# Substitutions at the interface of a minibinder and a HAD family hydrolase

The starting design was a 71-residue minibinder of four helices, which sat against a HAD family hydrolase from Nitrobacteraceae mainly through helices 2 and 4. All structures and binding outcomes described here were computed, and none was measured in an assay.

Target sequence: MPYKLAIFDFDGTLSDSFSWFLSVINSVADKHKFQRVERDRIDELRSVGAGELIRLLGVAKWRIPLIARDMRKMKAKQIDRISLFPGVDRMFCELKARDMTIAIVSSDSEDNVRHVLGDLDQHVAYFACGAGLFGKTAKFQRILELTGISVDDTISIGDEIRDIDAAREAGIDFGAVTWGYTSGAALEARAPNYLFSRIDEVIAALAVPGR

Starting design: MTLEEFALRVAKRLEKEPTPEEVEEYMDALRVFYGGELTPEDLDRFTEKTVDNFLYNAGMIFLSPLEPEPQ

Structure prediction before any mutation:
């Protein structure tokens, strides 16, 4: 199935920002008066749903927009500490060599995304970044509009279950990656079009045979 | 609508009666999220779904690295 457009999510898909998250979350916790996230609690915290997580940490829900604001501000100041997953550079080069159009969607700012990409941003034809007033479906639709590429020739690649519905709403295929923050079992349960465990599998699936 | 009116809708959705200072904090969060690039036309198209999308994205920035695996 030859694709002409690959739309990548950024955090957890291309960018390994978890170490940075752990380095800042506890200063945010102190400011916003919720329980610190210590390494020995990670497995416990990841075993409960988002609503229970808020309760366990003692987060006042009305502070969540302010917590997110502060984390975004801190990420911008510390963006040099965030790296791409190994192999992303090779994947972009291989996809570009096969005439694939590459786009990125992210709730993060375009400036942050470009900074982490470094010179690899030259391979990216379109960015749909920022919190987005209308959600990820609108970002997919905007990229389809800008590229003129048909939904049948388009795949979205990400590590979040909740974005599978956005891809389906936009009418594009979804490739789930298991090296981010969501388990392969959880991703597989949502029946994505593809489930990738390594970057080489993404390259193999997106290659256009005979071209 | 204005940015202040949108901030008040966010507070209402979170069942918060904000002080004027807290409204300013919410407006700052909105500016950080959207980069101050909102047009009057964009604001005029805001709906309750727009508030939901904002709160979803804010939650994802904070909680996504800690989200549990589904059963």
């Amino acid at each position: 199935m030859p694709y002409k457009l690959a739309i990548f999510d950024f955090d957890g898909t291309l960018s390994d920002s978890f170490s940075w998250f752990l380095s800042v979350i506890n200063s945010v916790a102190d400011k916003h008066k919720f329980q610190r996230v210590e390494r020995d609690r990670i497995d416990e915290l990841r075993s409960v749903g988002a609503g229970e997580l808020i309760r366990l940490l003692g987060v006042a829900k009305w502070r969540i927009p302010l917590i997110a604001r502060d984390m975004r501000k801190m990420k911008a100041k510390q963006i040099d500490r965030i790296s791409l997953f190994p192999g992303v550079d090779r994947m972009f080069c291989e996809l570009k060599a096969r005439d694939m159009t590459i786009a990125i969607v992210s709730s993060d700012s375009e400036d942050n995304v470009r900074h982490v990409l470094g010179d690899l941003d030259q391979h990216v034809a379109y960015f749909a970044c920022g919190a987005g007033l209308f959600g990820k479906t609108a970002k997919f639709q905007r990229i389809l509009e800008l590229t003129g590429i048909s939904v049948d020739d388009t795949i979205s690649i990400g590590d979040e279950i909740r974005d599978i519905d956005a891809a389906r709403e936009a009418g594009i295929d979804f490739g789930a990656v298991t090296w981010g923050y969501t388990s392969g079992a959880a991703l597989e349960a949502r029946a994505p079009n593809y489930l990738f465990s390594r970057i080489d599998e993404v390259i193999a699936a997106l290659a256009v045979p005979g071209r | 609508m204005t940015l202040e009116e949108f901030a008040l809708r966010v507070a209402k959705r979170l069942e918060k009666e904000p002080t004027p200072e807290e409204v300013e904090e919410y407006m700052d969060a909105l500016r950080v999220f959207y980069g101050g690039e909102l047009t009057p036309e964009d604001l005029d198209r805001f709906t309750e779904k727009t508030v939901d999308n904002f709160l979803y994205n804010a939650g994802m920035i904070f909680l996504s690295p800690l989200e549990p695996e589904p059963q």

Binder residues L14, K16, E22 and Y26 gathered around target W62. Along helix 2, E25 and D28 formed salt bridges with target R69, and D28 also paired with target K73. Binder F33, Y34, D42, T50, N53 and N57 lined the target loop from A131 to F134, while F62 lay against target F34, V59 and I67. This design served as the first lead, and each trial was built on and compared with the current lead.

## 1. L55M/I61V

The L55M/I61V mutant was predicted to bind about as well as the starting design. In helix 4, the smaller V61 kept the contact with target A68 and added M71, whereas M55 lost a marginal contact with target P65. These conservative hydrophobic exchanges were not retained.

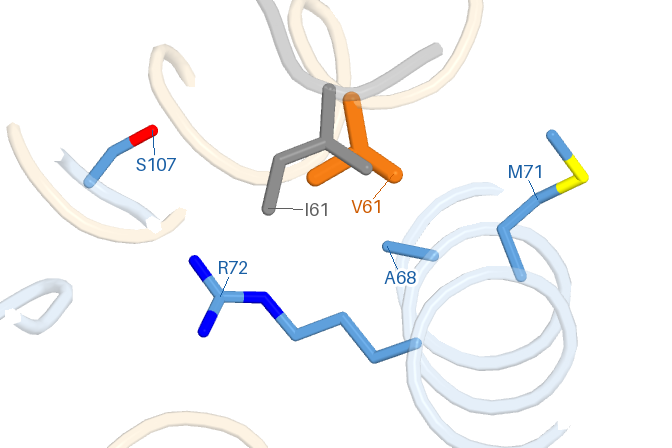
I61V beside target A68, M71, R72 and S107, with the old side chain gray, the new one orange and target residues blue. In every panel, a dashed line is a polar contact in that particular model; the text follows the consensus of the predictions, so the two can differ.

## 2. E22W

The E22W variant's modelled grip on the target was far looser than before. Both side chains at this helix 2 position lay against target W62, but binder Y26 lost its hydrogen bond to the W62 backbone and L14 left target P65. The bulky indole may have disturbed its neighbours more than new contacts elsewhere could offset, and it was rejected.

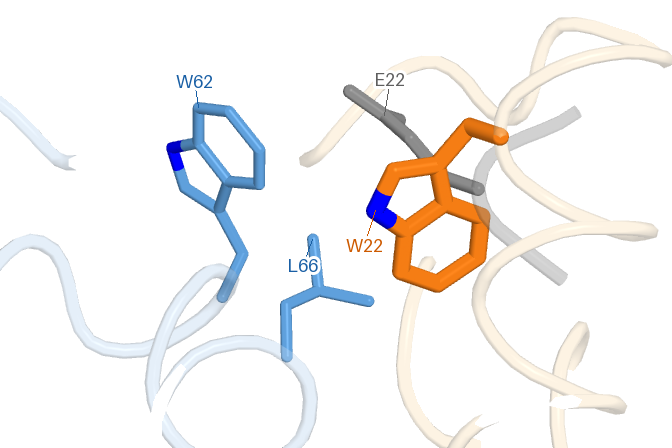
E22W with target W62 and L66.

## 3. E25L/L66R

Predicted affinity for E25L/L66R was essentially unaltered. Binder L25 still touched target L66 but lost the salt bridge and hydrogen bond to R69. In helix 4, R66 only grazed target G180, Y181 and T182, and the binder shifted position. The E25 salt bridge thus appeared dispensable, although compensation could not be excluded. Neither substitution was kept.

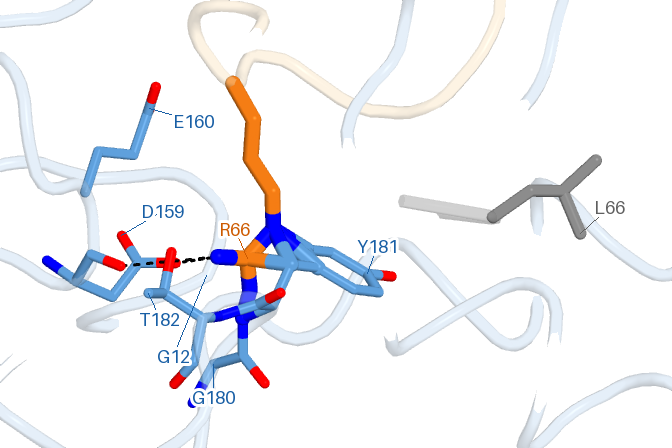
L66R near target E160, G180, Y181 and T182, with the old binder overlaid on the new pose.

## 4. N57E/S64G

The N57E/S64G mutant looked like an improvement in the predictions and became the current lead. In helix 4, N57 had hydrogen-bonded to the backbone of target A131, whereas the longer glutamate bonded to target S107. G64 lightly touched target Y181, where serine had lacked a stable partner. Binder M60 also gained contact with target E160, and F62 with target I64. Helix 4 may have seated better, but neither substitution could be credited alone.

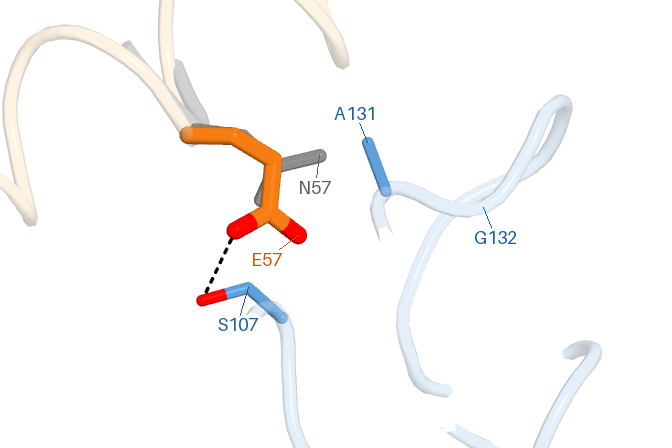
N57E with target S107, A131 and G132.

## 5. F33L/N53D

The computed grip of F33L/N53D was no tighter or looser than that of the current lead. In helix 2, L33 kept target A68, added P65 and R69, and traded packing against A131 for a hydrogen bond between backbones. D53, lacking asparagine's amide donor, lost a bond to the backbone of target G132. Gains and losses may have cancelled as the binder moved, and the pair was dropped.

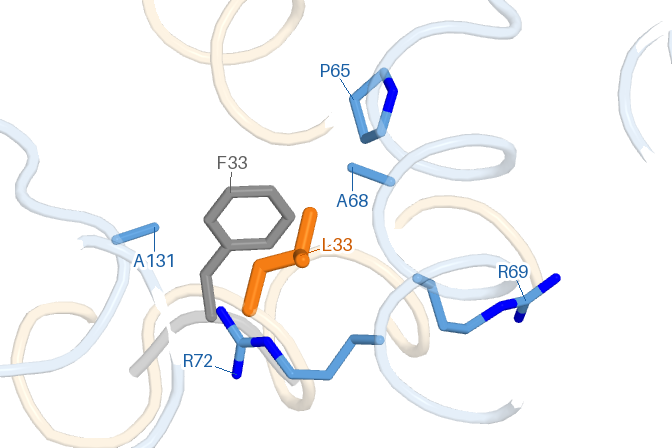
F33L among target P65, A68, R69, R72 and A131.

## 6. A29Y/E69T

Predicted affinity for A29Y/E69T was severely compromised, and the variant was discarded. Binder A29 had touched target R69, and tyrosine extended to P65 and A68 as well. In the binder's tail, T69 gained hydrogen bonds to the backbone of target R46. However, the salt bridges from binder E25 and D28 to the target's R69 and K73 patch disappeared. Crowding of helix 2 by tyrosine was a plausible cause, although it was not tested separately.

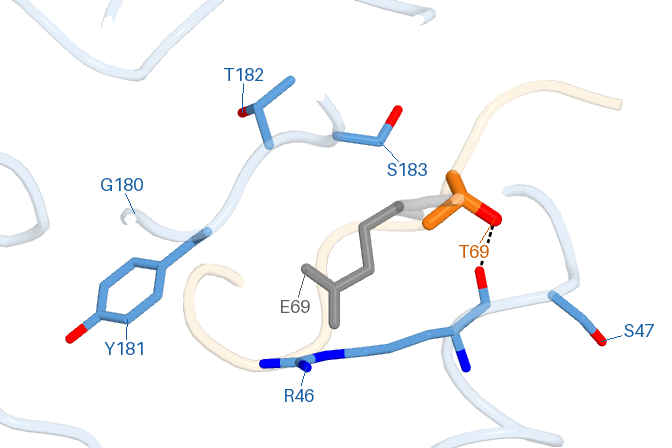
E69T near target R46, S47, Y181 and T182.

## 7. Y56E/M60F

The Y56E/M60F mutant looked neutral for predicted binding. Binder Y56 had hydrogen-bonded to target E160 and rested on R162, which E56 scarcely reached. The aromatic F60 covered both target residues, and binder E57 gained a salt bridge with R162, perhaps making up the loss. The current lead stood.

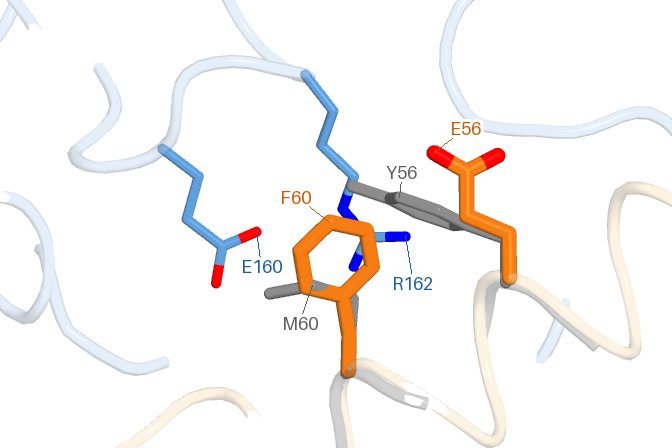
Y56E and M60F with target E160 and R162.

## 8. K16H/E25Q

The K16H/E25Q variant was expected to hold the target about as firmly as before, and was not adopted. Histidine replaced the loop lysine against target W62. Neutral Q25 stayed on target L66 but gave up its polar links to R69, again suggesting that position 25 did not need a charge.

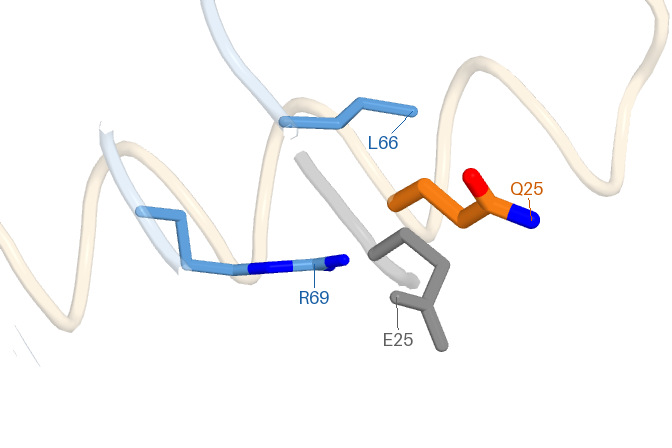
E25Q beside target L66 and R69.

## 9. Y34F/Y56D

Computed affinity for Y34F/Y56D was largely unchanged. In helix 2, F34 met target A131 and L133 as tyrosine had, implying little role for the hydroxyl. The short D56 lost the bond to target E160 and only brushed R162, with no evident net cost. Neither substitution was carried forward.

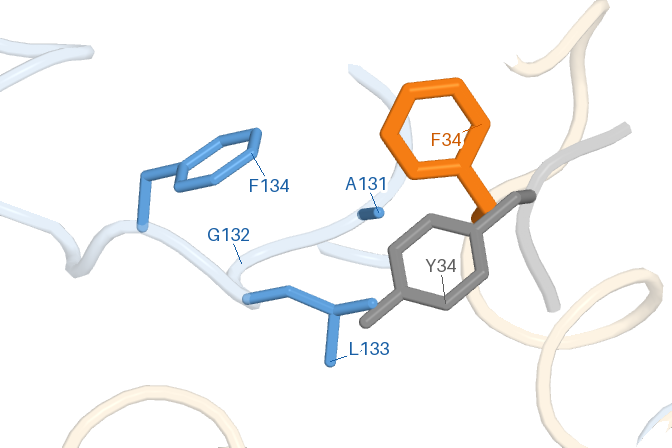
Y34F with target A131, G132, L133 and F134.

## 10. G59W

The G59W mutant emerged as a predicted improvement and became the current lead. Glycine in helix 4 had hardly reached target I64, whereas tryptophan lay against A50, I54 and I64. Although binder L63 lost its contact with target I54, the indole probably covered hydrophobic surface that glycine had left open. Replacing glycine may also have steadied the helix.

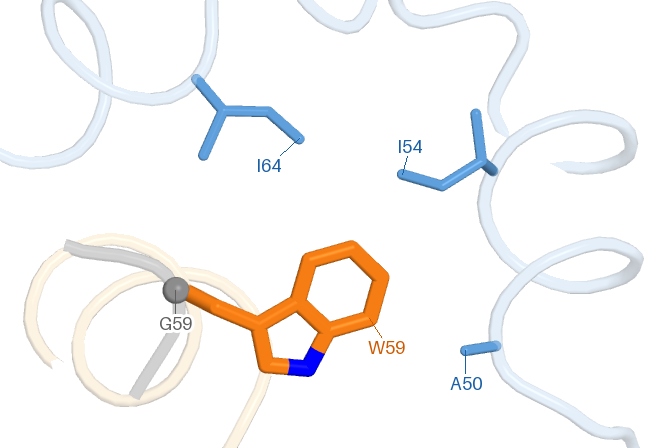
G59W with target A50, I54 and I64.

## 11. T50S

The T50S variant's modelled grip was comparable to that of the current lead. Serine preserved the hydrogen bond from helix 4 to the backbone of target L133 but, without threonine's methyl group, no longer packed against that residue. This packing seemed to contribute little, and T50 remained.

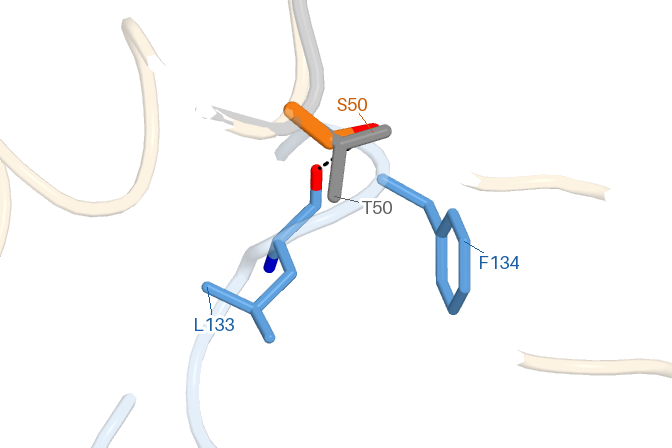
T50S beside target L133 and F134.

## 12. K16V/E67M

Predicted affinity for K16V/E67M stayed about level, and the pair was set aside. V16 maintained contact with target W62. In the tail, E67 had skimmed target R46 and Y181, while the nonpolar methionine settled against V48, G49, A50 and L53. Binder W59 meanwhile lost target I64, which may have offset the added packing.

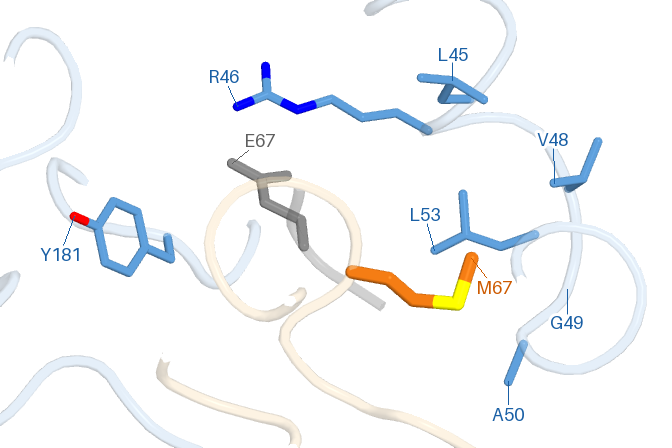
E67M near target R46, V48, G49, A50, L53 and Y181.

## 13. K16L/E22V

The K16L/E22V mutant appeared neither better nor worse in the predictions, leaving the current lead in place. Both aliphatic side chains rested on target W62, as their charged predecessors had, although binder L14 lost that contact. Tolerance of valine suggested that E22W had suffered from bulk rather than loss of charge.

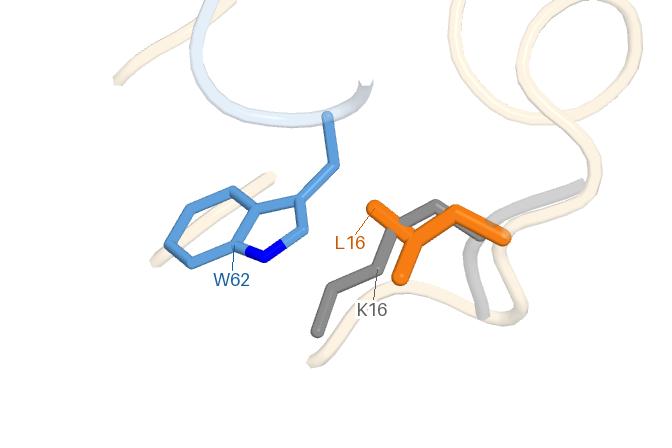
K16L beside target W62.

## 14. D42N/E67S

The D42N/E67S variant's predicted grip was tighter than before, and it became the current lead. In helix 3, N42 packed against target L133 and F134, which aspartate had only grazed. S67 lay loosely near target V48, G49, A50 and L53. Elsewhere, binder E37, I61 and L63 gained contacts with target L133, M71 and L57, respectively. Removing negative charge near nonpolar surfaces may have helped, but the two effects were not separated.

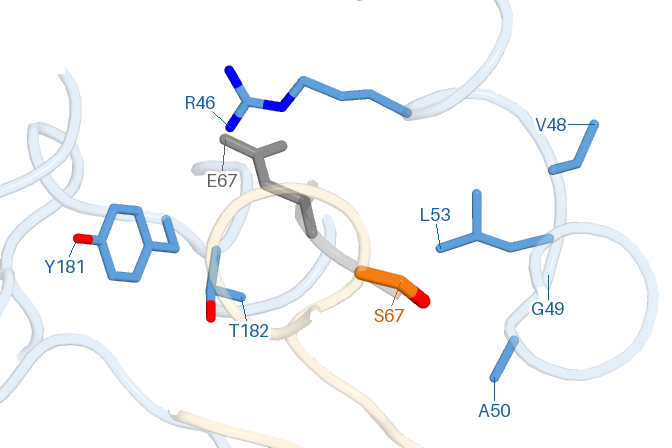
E67S near target R46, V48, G49, A50, L53 and Y181.

## 15. R45E

Modelled affinity for R45E was effectively unaltered, and arginine was kept. Either side chain at this helix 3 position leaned on target F134, suggesting a contact made through methylene groups and indifferent to the sign of the charge.

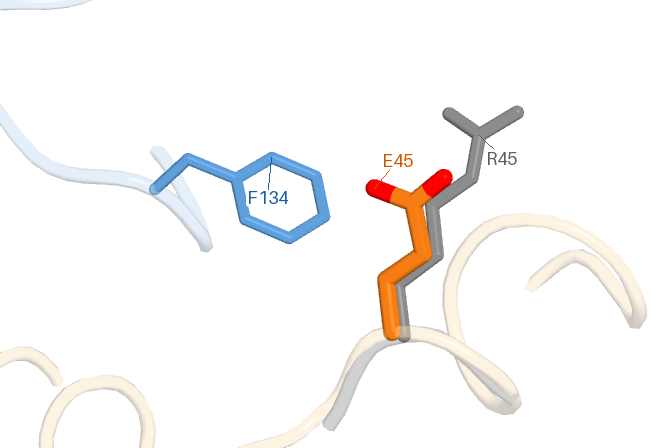
R45E beside target F134.

## 16. Y34Q/N42M

The Y34Q/N42M mutant looked equivalent to the current lead in predicted binding and was not retained. Q34 made only glancing contact with the target loop where tyrosine had covered A131, G132 and L133. M42 kept target F134 but lost L133. Binder L30 reached target L133 and F33 gained a backbone hydrogen bond with target A131, possibly compensating.

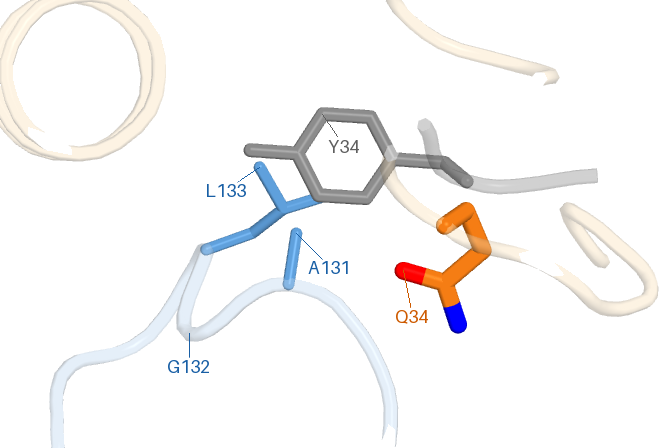
Y34Q with target A131, G132 and L133.

## The final design and the target's preferences

The best design came from trial 14 and carried D42N/N57E/G59W/S64G/E67S. It was predicted to bind far better than the starting design, with a confidently modelled interface.

Final design: MTLEEFALRVAKRLEKEPTPEEVEEYMDALRVFYGGELTPENLDRFTEKTVDNFLYEAWMIFLGPLSPEPQ

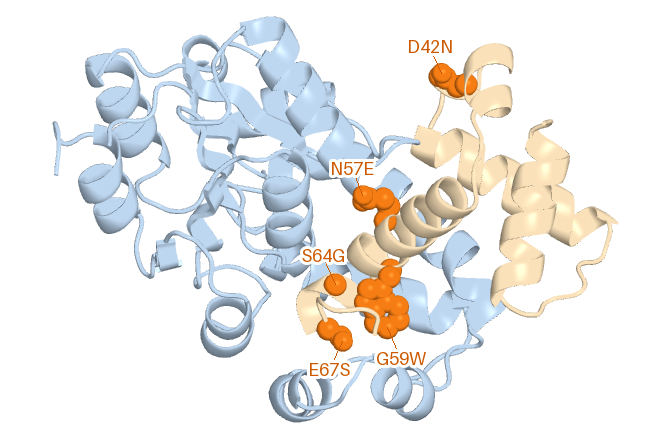
The final complex, with the target pale blue, the binder pale orange and side chains that differ from the start as orange spheres.

The predictions favored a broad hydrophobic face on binder helix 4. Tryptophan at 59, against target A50, L53, I54 and I64, was the only substitution to improve predicted binding when tried alone. Binder I61, F62, L63, P65 and L66 extended this face. Glutamate at 57, bonded to target S107, was favored together with glycine at 64. Likewise, neutral asparagine at 42, beside target L133 and F134, was favored together with serine at 67.

Helix 2 carried much of the remaining interface, with Y26 at target W62, D28 and A29 at target R69, and F33 and Y34 at target A131. Binder positions 16, 25, 34, 45 and 56 accepted varied side chains without predicted gain, and extra contacts did not reliably help. The predictions argued chiefly against added bulk in helix 2 facing the target's W62 to K73 stretch: tryptophan at 22 and, less certainly because it was paired with E69T, tyrosine at 29.